Mutations in a nanobody designed against the FAD assembly factor SdhE

The nanobody covers a largely helical surface of gammaproteobacterial SdhE, where a glutamate sits among leucines, flanked by a short loop and a mostly nonpolar patch. All structures and binding changes described here come from a computational model that assesses predicted interfaces, and none is measured.

Target sequence: MYSEAELNKFRWRSRRGMLELDLLLLPFFEEEFTNLPEKMQHTFVRLLEQDDPDLMMWFSRKAEAEDPELAGLVQMILDRVQP

Starting nanobody: DVQLVESGGGLVQAGGSLRVSCAASGRTSSISFMGWFRQAPGKEREFVAAIVLMLDIPYYADSVKGRFTISRDSAKNTVYLQMNSLKPEDTAVYYCAALVDSYRGELFPPGSWDYWGQGTQVTVSS

Backbone model:
Amino acid sequence: MYSEAELNKFRWRSRRGMLELDLLLLPFFEEEFTNLPEKMQHTFVRLLEQDDPDLMMWFSRKAEAEDPELAGLVQMILDRVQP
Amino acid sequence: DVQLVESGGGLVQAGGSLRVSCAASGRTSSISFMGWFRQAPGKEREFVAAIVLMLDIPYYADSVKGRFTISRDSAKNTVYLQMNSLKPEDTAVYYCAALVDSYRGELFPPGSWDYWGQGTQVTVSS
């Protein structure tokens, strides 16, 4: 279980400052994060640690993350906003 | 810099459909979002739809979800707004807009958007 301080940190890091990523990450955190299985919550925290250029490559589908847990979560986020 | 030209507006009966388009020219490689706002007489300009050009992800105002579809040409310089099941309250001038600076911007406020077209009138009669 994550503390309130940790949740505030994750919320803050979900807002990357780049609007393309903010529109993907922040709504997902606010609406889905606490309902995710604990393992997927840890995966989302790891996703937040990735650099914005890597995230953009994955969300634009120009590359797939080598870590299958990250790749699966990227797909879950994309499915939520529907291309 | 960037020029936006709308076309395709007109008069249509309630329940009908219209497609408006926006052609972008100039320094278009820096555009992050293209989108549509609308303004009815006596009202503020309001967000309708946008598309993230790099990701091809559309976003819609709640009032138009399920009825309007934003899309773009494979050439990436033209966006379209397909408007179905039109209602009299959709009557407005529709403005194409482009957002270049995606850092700390917001999608819904018109003030976040850098370039604007001249507008095209859409009138939905009852």

Numbering is sequential along each chain rather than by an antibody scheme. All mutations are in the binder, and each mutant is built on and compared with the best design so far, called the reference.

S102Y/E106G alters CDR3, where S102 hydrogen-bonds to target E20 and, backbone to backbone, to target L19, which E106 only grazes. Were the binder to take on this pair, the predicted result would be a large loss of binding. The mutant cannot be placed reliably on the target, possibly because tyrosine cannot reproduce serine's short-range bond to the glutamate.

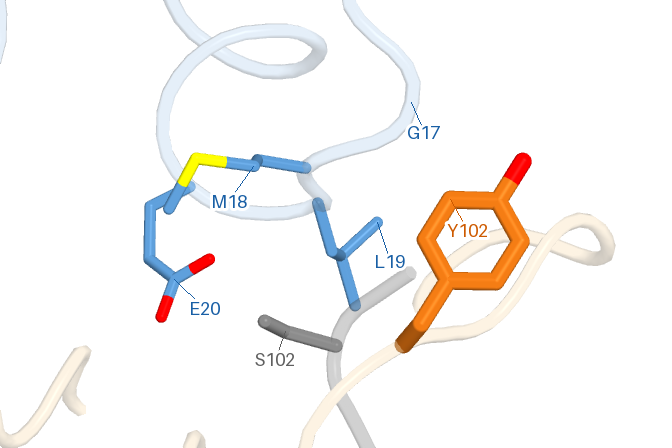
S102Y is shown with the old side chain in gray, the new one in orange, and target G17, M18, L19 and E20 in blue. Only one of the repeated predictions is pictured each time, with dashes for its possible hydrogen bonds; the text goes by what most predictions agree on, which may be fewer bonds.

In S32N/Y59M, the CDR1 serine starts out hydrogen-bonded to target E20, and the CDR2 tyrosine rests against target L23. Benchmarked against the reference, the mutant ranks lower for predicted binding. M59 keeps the leucine contact, and binder L55 and L107 gain packing, but N32 hardly reaches the glutamate. The lost hydrogen bond may outweigh those gains.

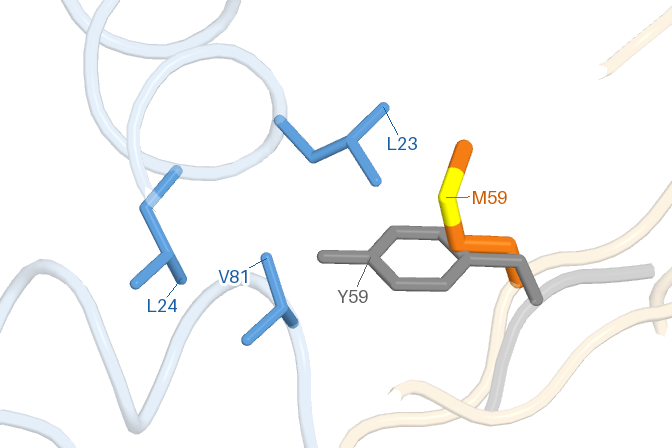
Y59M is shown with target L23, L24 and V81.

S32Y/F33Y changes the same serine and its neighbor, which lies against target L19, E20 and L23. The computed verdict is much weaker binding. No dependable complex emerges. Added bulk at position 32 or a hydroxyl among the leucines could be responsible.

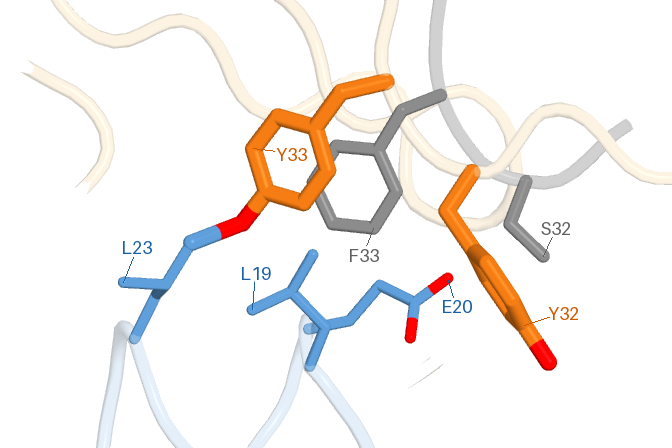
S32Y/F33Y appears beside target L19, E20 and L23.

L99V/R104Y replaces a CDR3 leucine that skims target L19 and an arginine whose backbone bonds to that of target G17. Adopting both would be expected to weaken binding sharply. The binding mode becomes uncertain. A backbone bond needs no particular side chain, so altered loop shape is one possible cause.

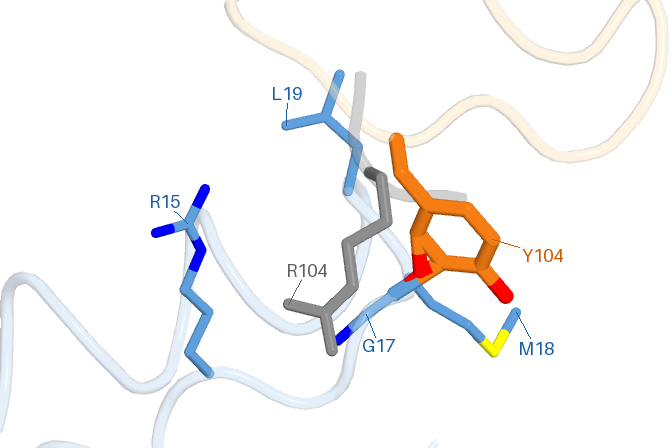
R104Y is drawn with target R15, G17, M18 and L19.

L55M/I57Y lies in CDR2, where L55 contacts target M56, F59 and S60, and I57 contacts target L24 and V81. Relative to the reference, predicted binding is lower. M55 trades target S60 for L24, while Y57 leaves target L24, reaches Q82 and bonds to the V81 backbone. Binder Y103 also loses its packing against target G17. The original branched side chains may simply fit this patch better.

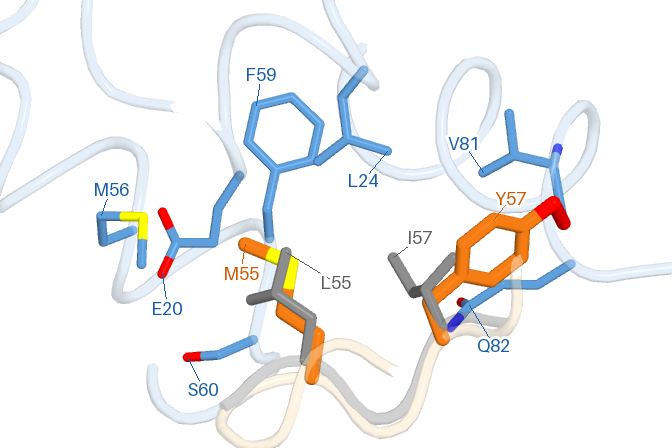
L55M/I57Y is shown among target L24, M56, F59, S60, V81 and Q82.

P58T/F108Y changes a CDR2 and a CDR3 residue, neither in sustained contact with the target. The modelled verdict is improved binding, and this mutant becomes the reference. Neither new residue engages the target steadily, so the contacts do not explain the gain.

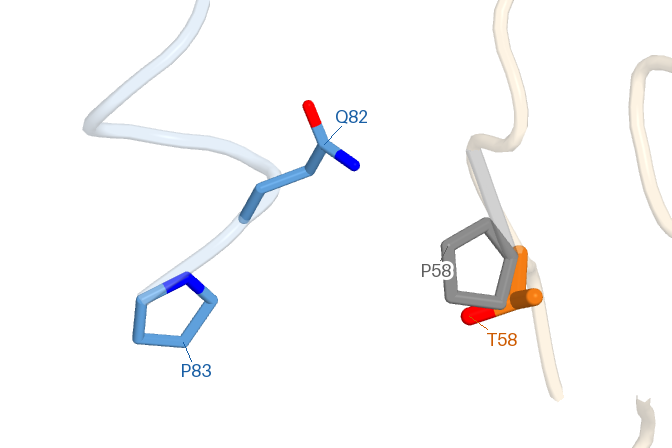
P58T is drawn with target Q82 and P83.

S102M/R104K replaces the serine bonded to target L19 and E20 and the arginine bonded to target G17. With these mutations, predicted binding would fall steeply. The model finds no reliable arrangement. Methionine lacks the hydroxyl that suits a carboxylate, a plausible cause, although the lysine may contribute.

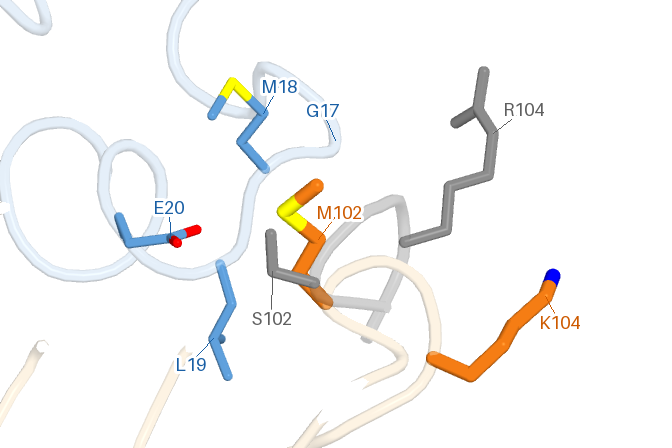
S102M/R104K appears with target G17, M18, L19 and E20.

V52S/V100E removes a CDR2 valine lying against target E20 and a CDR3 valine with no lasting contact. Set against the reference, the mutant ranks about equally for predicted binding and is not kept. S52 scarcely meets the glutamate, but binder L55 now packs there, perhaps compensating.

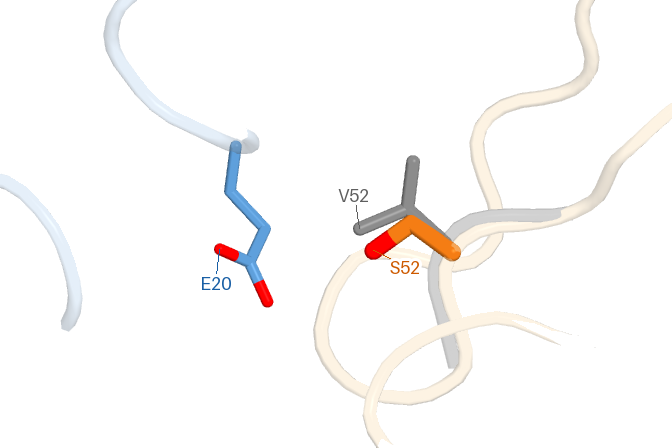
V52S is shown beside target E20.

G105A/E106R changes two CDR3 residues that only brush target L19. The predicted verdict is stronger binding, and both mutations are carried forward. R106 remains peripheral, whereas A105 and binder L107 now settle against that leucine. The added methyl group may complete a small hydrophobic cluster, though the charge reversal could also matter.

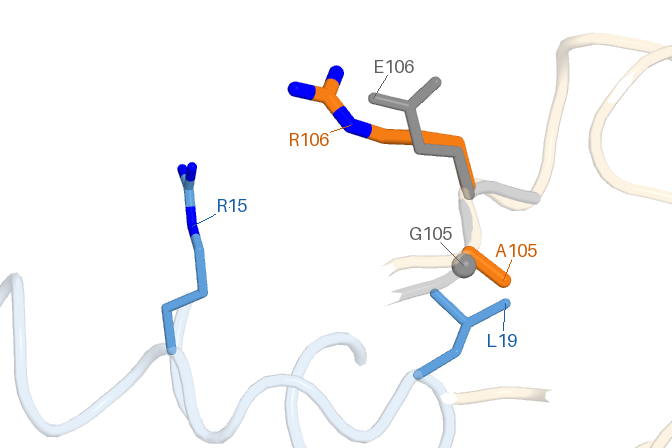
G105A/E106R is drawn with target R15 and L19.

L55S/S102W replaces the leucine covering target M56, F59 and S60 and the serine bonded to target L19 and E20. Were the binder to carry both, a large loss of binding would be expected. No trustworthy pose results, plausibly because nonpolar packing and a hydrogen bond are given up together.

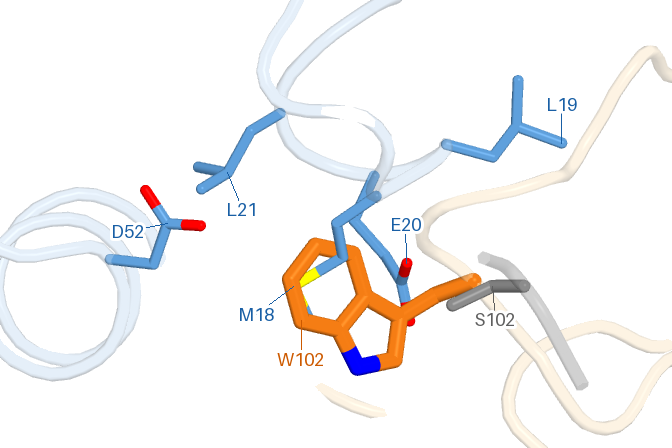
S102W, overlaid on the earlier design's pose, is shown with target M18, L19, E20, L21 and D52.

S102G/Y103R removes that serine's side chain and replaces a tyrosine that, in this reference, lightly touches target G17 and M18. By comparison, the mutant ranks far lower for computed binding. G102 keeps the backbone bond but loses the bond to target E20, R103 makes only slight contact, and A105 no longer packs against target L19. This suggests that position 102 needs its hydroxyl as well as its small size, although the arginine's effect cannot be separated.

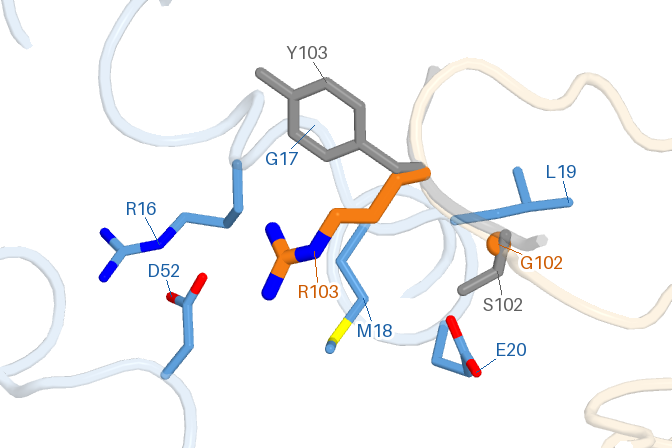
S102G/Y103R appears with target G17, M18, L19 and E20.

F33H/S102M alters the ring spanning target L19, E20 and L23, along with the serine that bonds to the first two. The verdict on predicted binding is much worse. The complex cannot be modelled with confidence. Histidine is probably a poorer partner for leucines, and the serine hydroxyl is again missing.

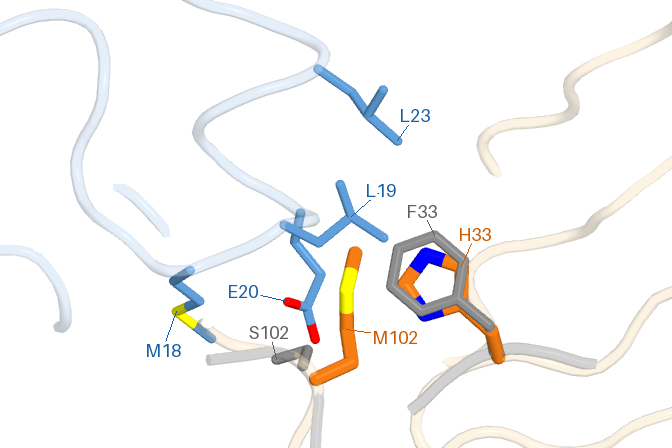
F33H/S102M, overlaid on the earlier design's pose, is shown with target M18, L19, E20 and L23.

S102Y/R106G replaces the same hydrogen-bonding serine and an arginine at the fringe of target L19. Taking on this pair would greatly reduce predicted binding. As with the earlier tyrosine here, no convincing placement is found, suggesting that gains elsewhere do not make the serine dispensable.

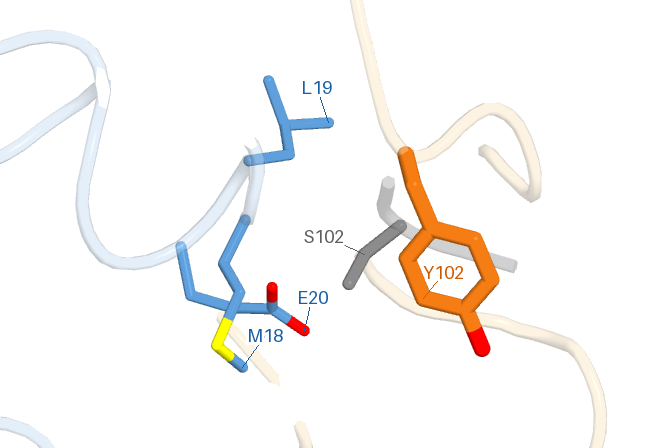
S102Y is drawn with target M18, L19 and E20.

S29D/V52A changes a CDR1 serine without stable target contact and the valine against target E20. Compared with the reference, the mutant ranks higher for predicted binding and takes its place. D29 makes no steady contact, A52 just grazes the glutamate, and binder L55 packs against it. The same shift accompanies V52S/V100E without benefit, so it cannot alone explain the gain.

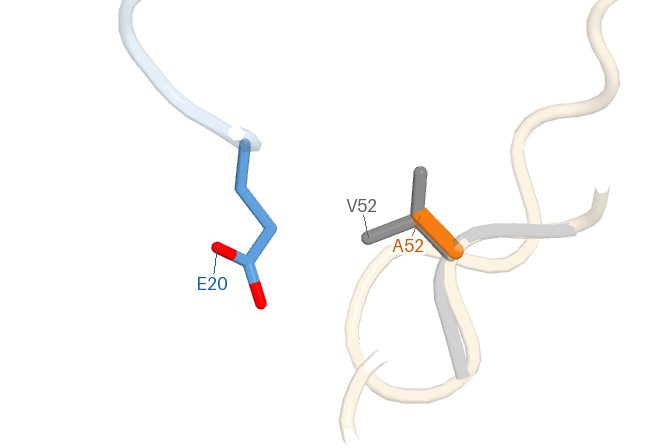
V52A is shown beside target E20.

Y59S/L107F replaces two residues resting on target L23, with L107 also covering target L19. The computed verdict is a large drop in binding. F107 retains both contacts, but S59 nearly loses its own. CDR2 gains backbone bonds near target V81 and Q82, while binder R104 loses its bond to target G17 and binder A105 its packing on target L19. The binder may be shifting at the expense of CDR3.

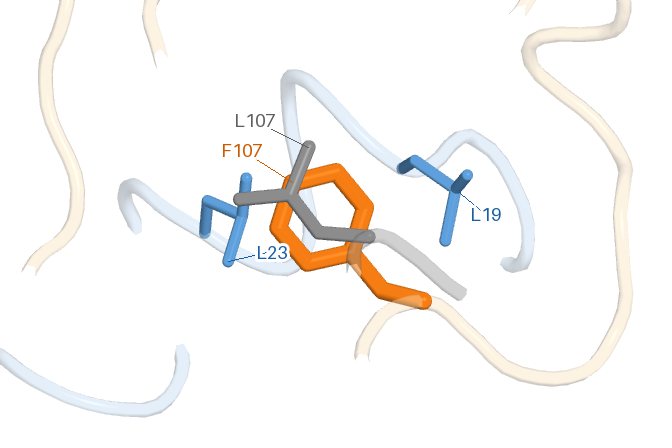
L107F appears with target L19 and L23.

S32Y/I57L changes a serine that now only skims target E20 and the isoleucine against target L24 and V81. Were both introduced, predicted binding would be far weaker. Y32 lies against the glutamate and L57 keeps both partners, so the contacts leave this loss unexplained.

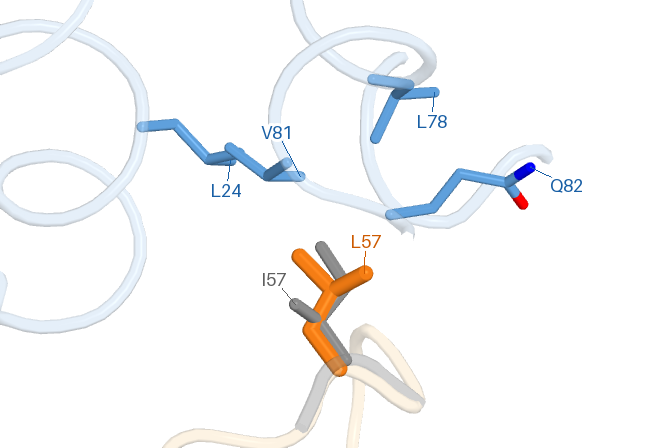
I57L is drawn with target L24, L78, V81 and Q82.

The best design carries S29D/V52A/P58T/G105A/E106R/F108Y. It ranks far above the start for predicted binding, and its interface is modelled with confidence.

Final nanobody: DVQLVESGGGLVQAGGSLRVSCAASGRTDSISFMGWFRQAPGKEREFVAAIALMLDITYYADSVKGRFTISRDSAKNTVYLQMNSLKPEDTAVYYCAALVDSYRARLYPPGSWDYWGQGTQVTVSS

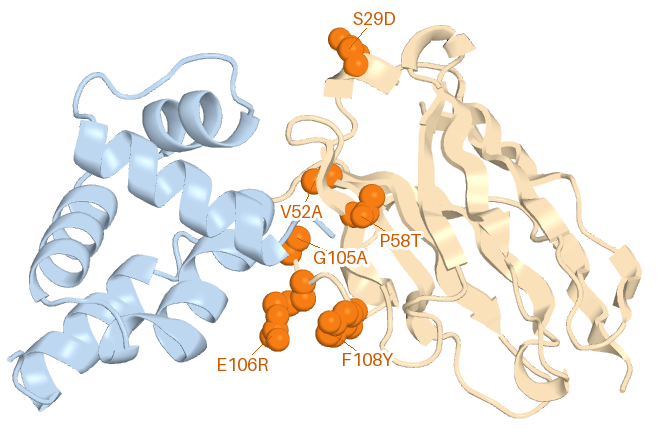
The whole final complex is shown with the target in pale blue, the binder in pale orange, and side chains that differ from the start as orange spheres.

The predictions favor a binder whose CDR3 backbone pairs with target G17 and L19, with serine at position 102 bonding to target E20 and Y103 lying over target G17 and M18. Around target L19 and L23 they favor hydrophobic and aromatic cover from binder F33, Y59, A105 and L107. On the adjoining patch, binder M54 meets target M56, and branched aliphatic residues are preferred at 55 and 57. Position 52 can be small, and D29, T58, R106 and Y108 accompany gains without a clear contact role.

The predictions disfavor replacing binder S102 or R104, enlarging S32, making F33 more polar, and gaining CDR2 contacts at the cost of those made by CDR3. Because every mutation is tested with a partner, these single-position preferences remain inferences.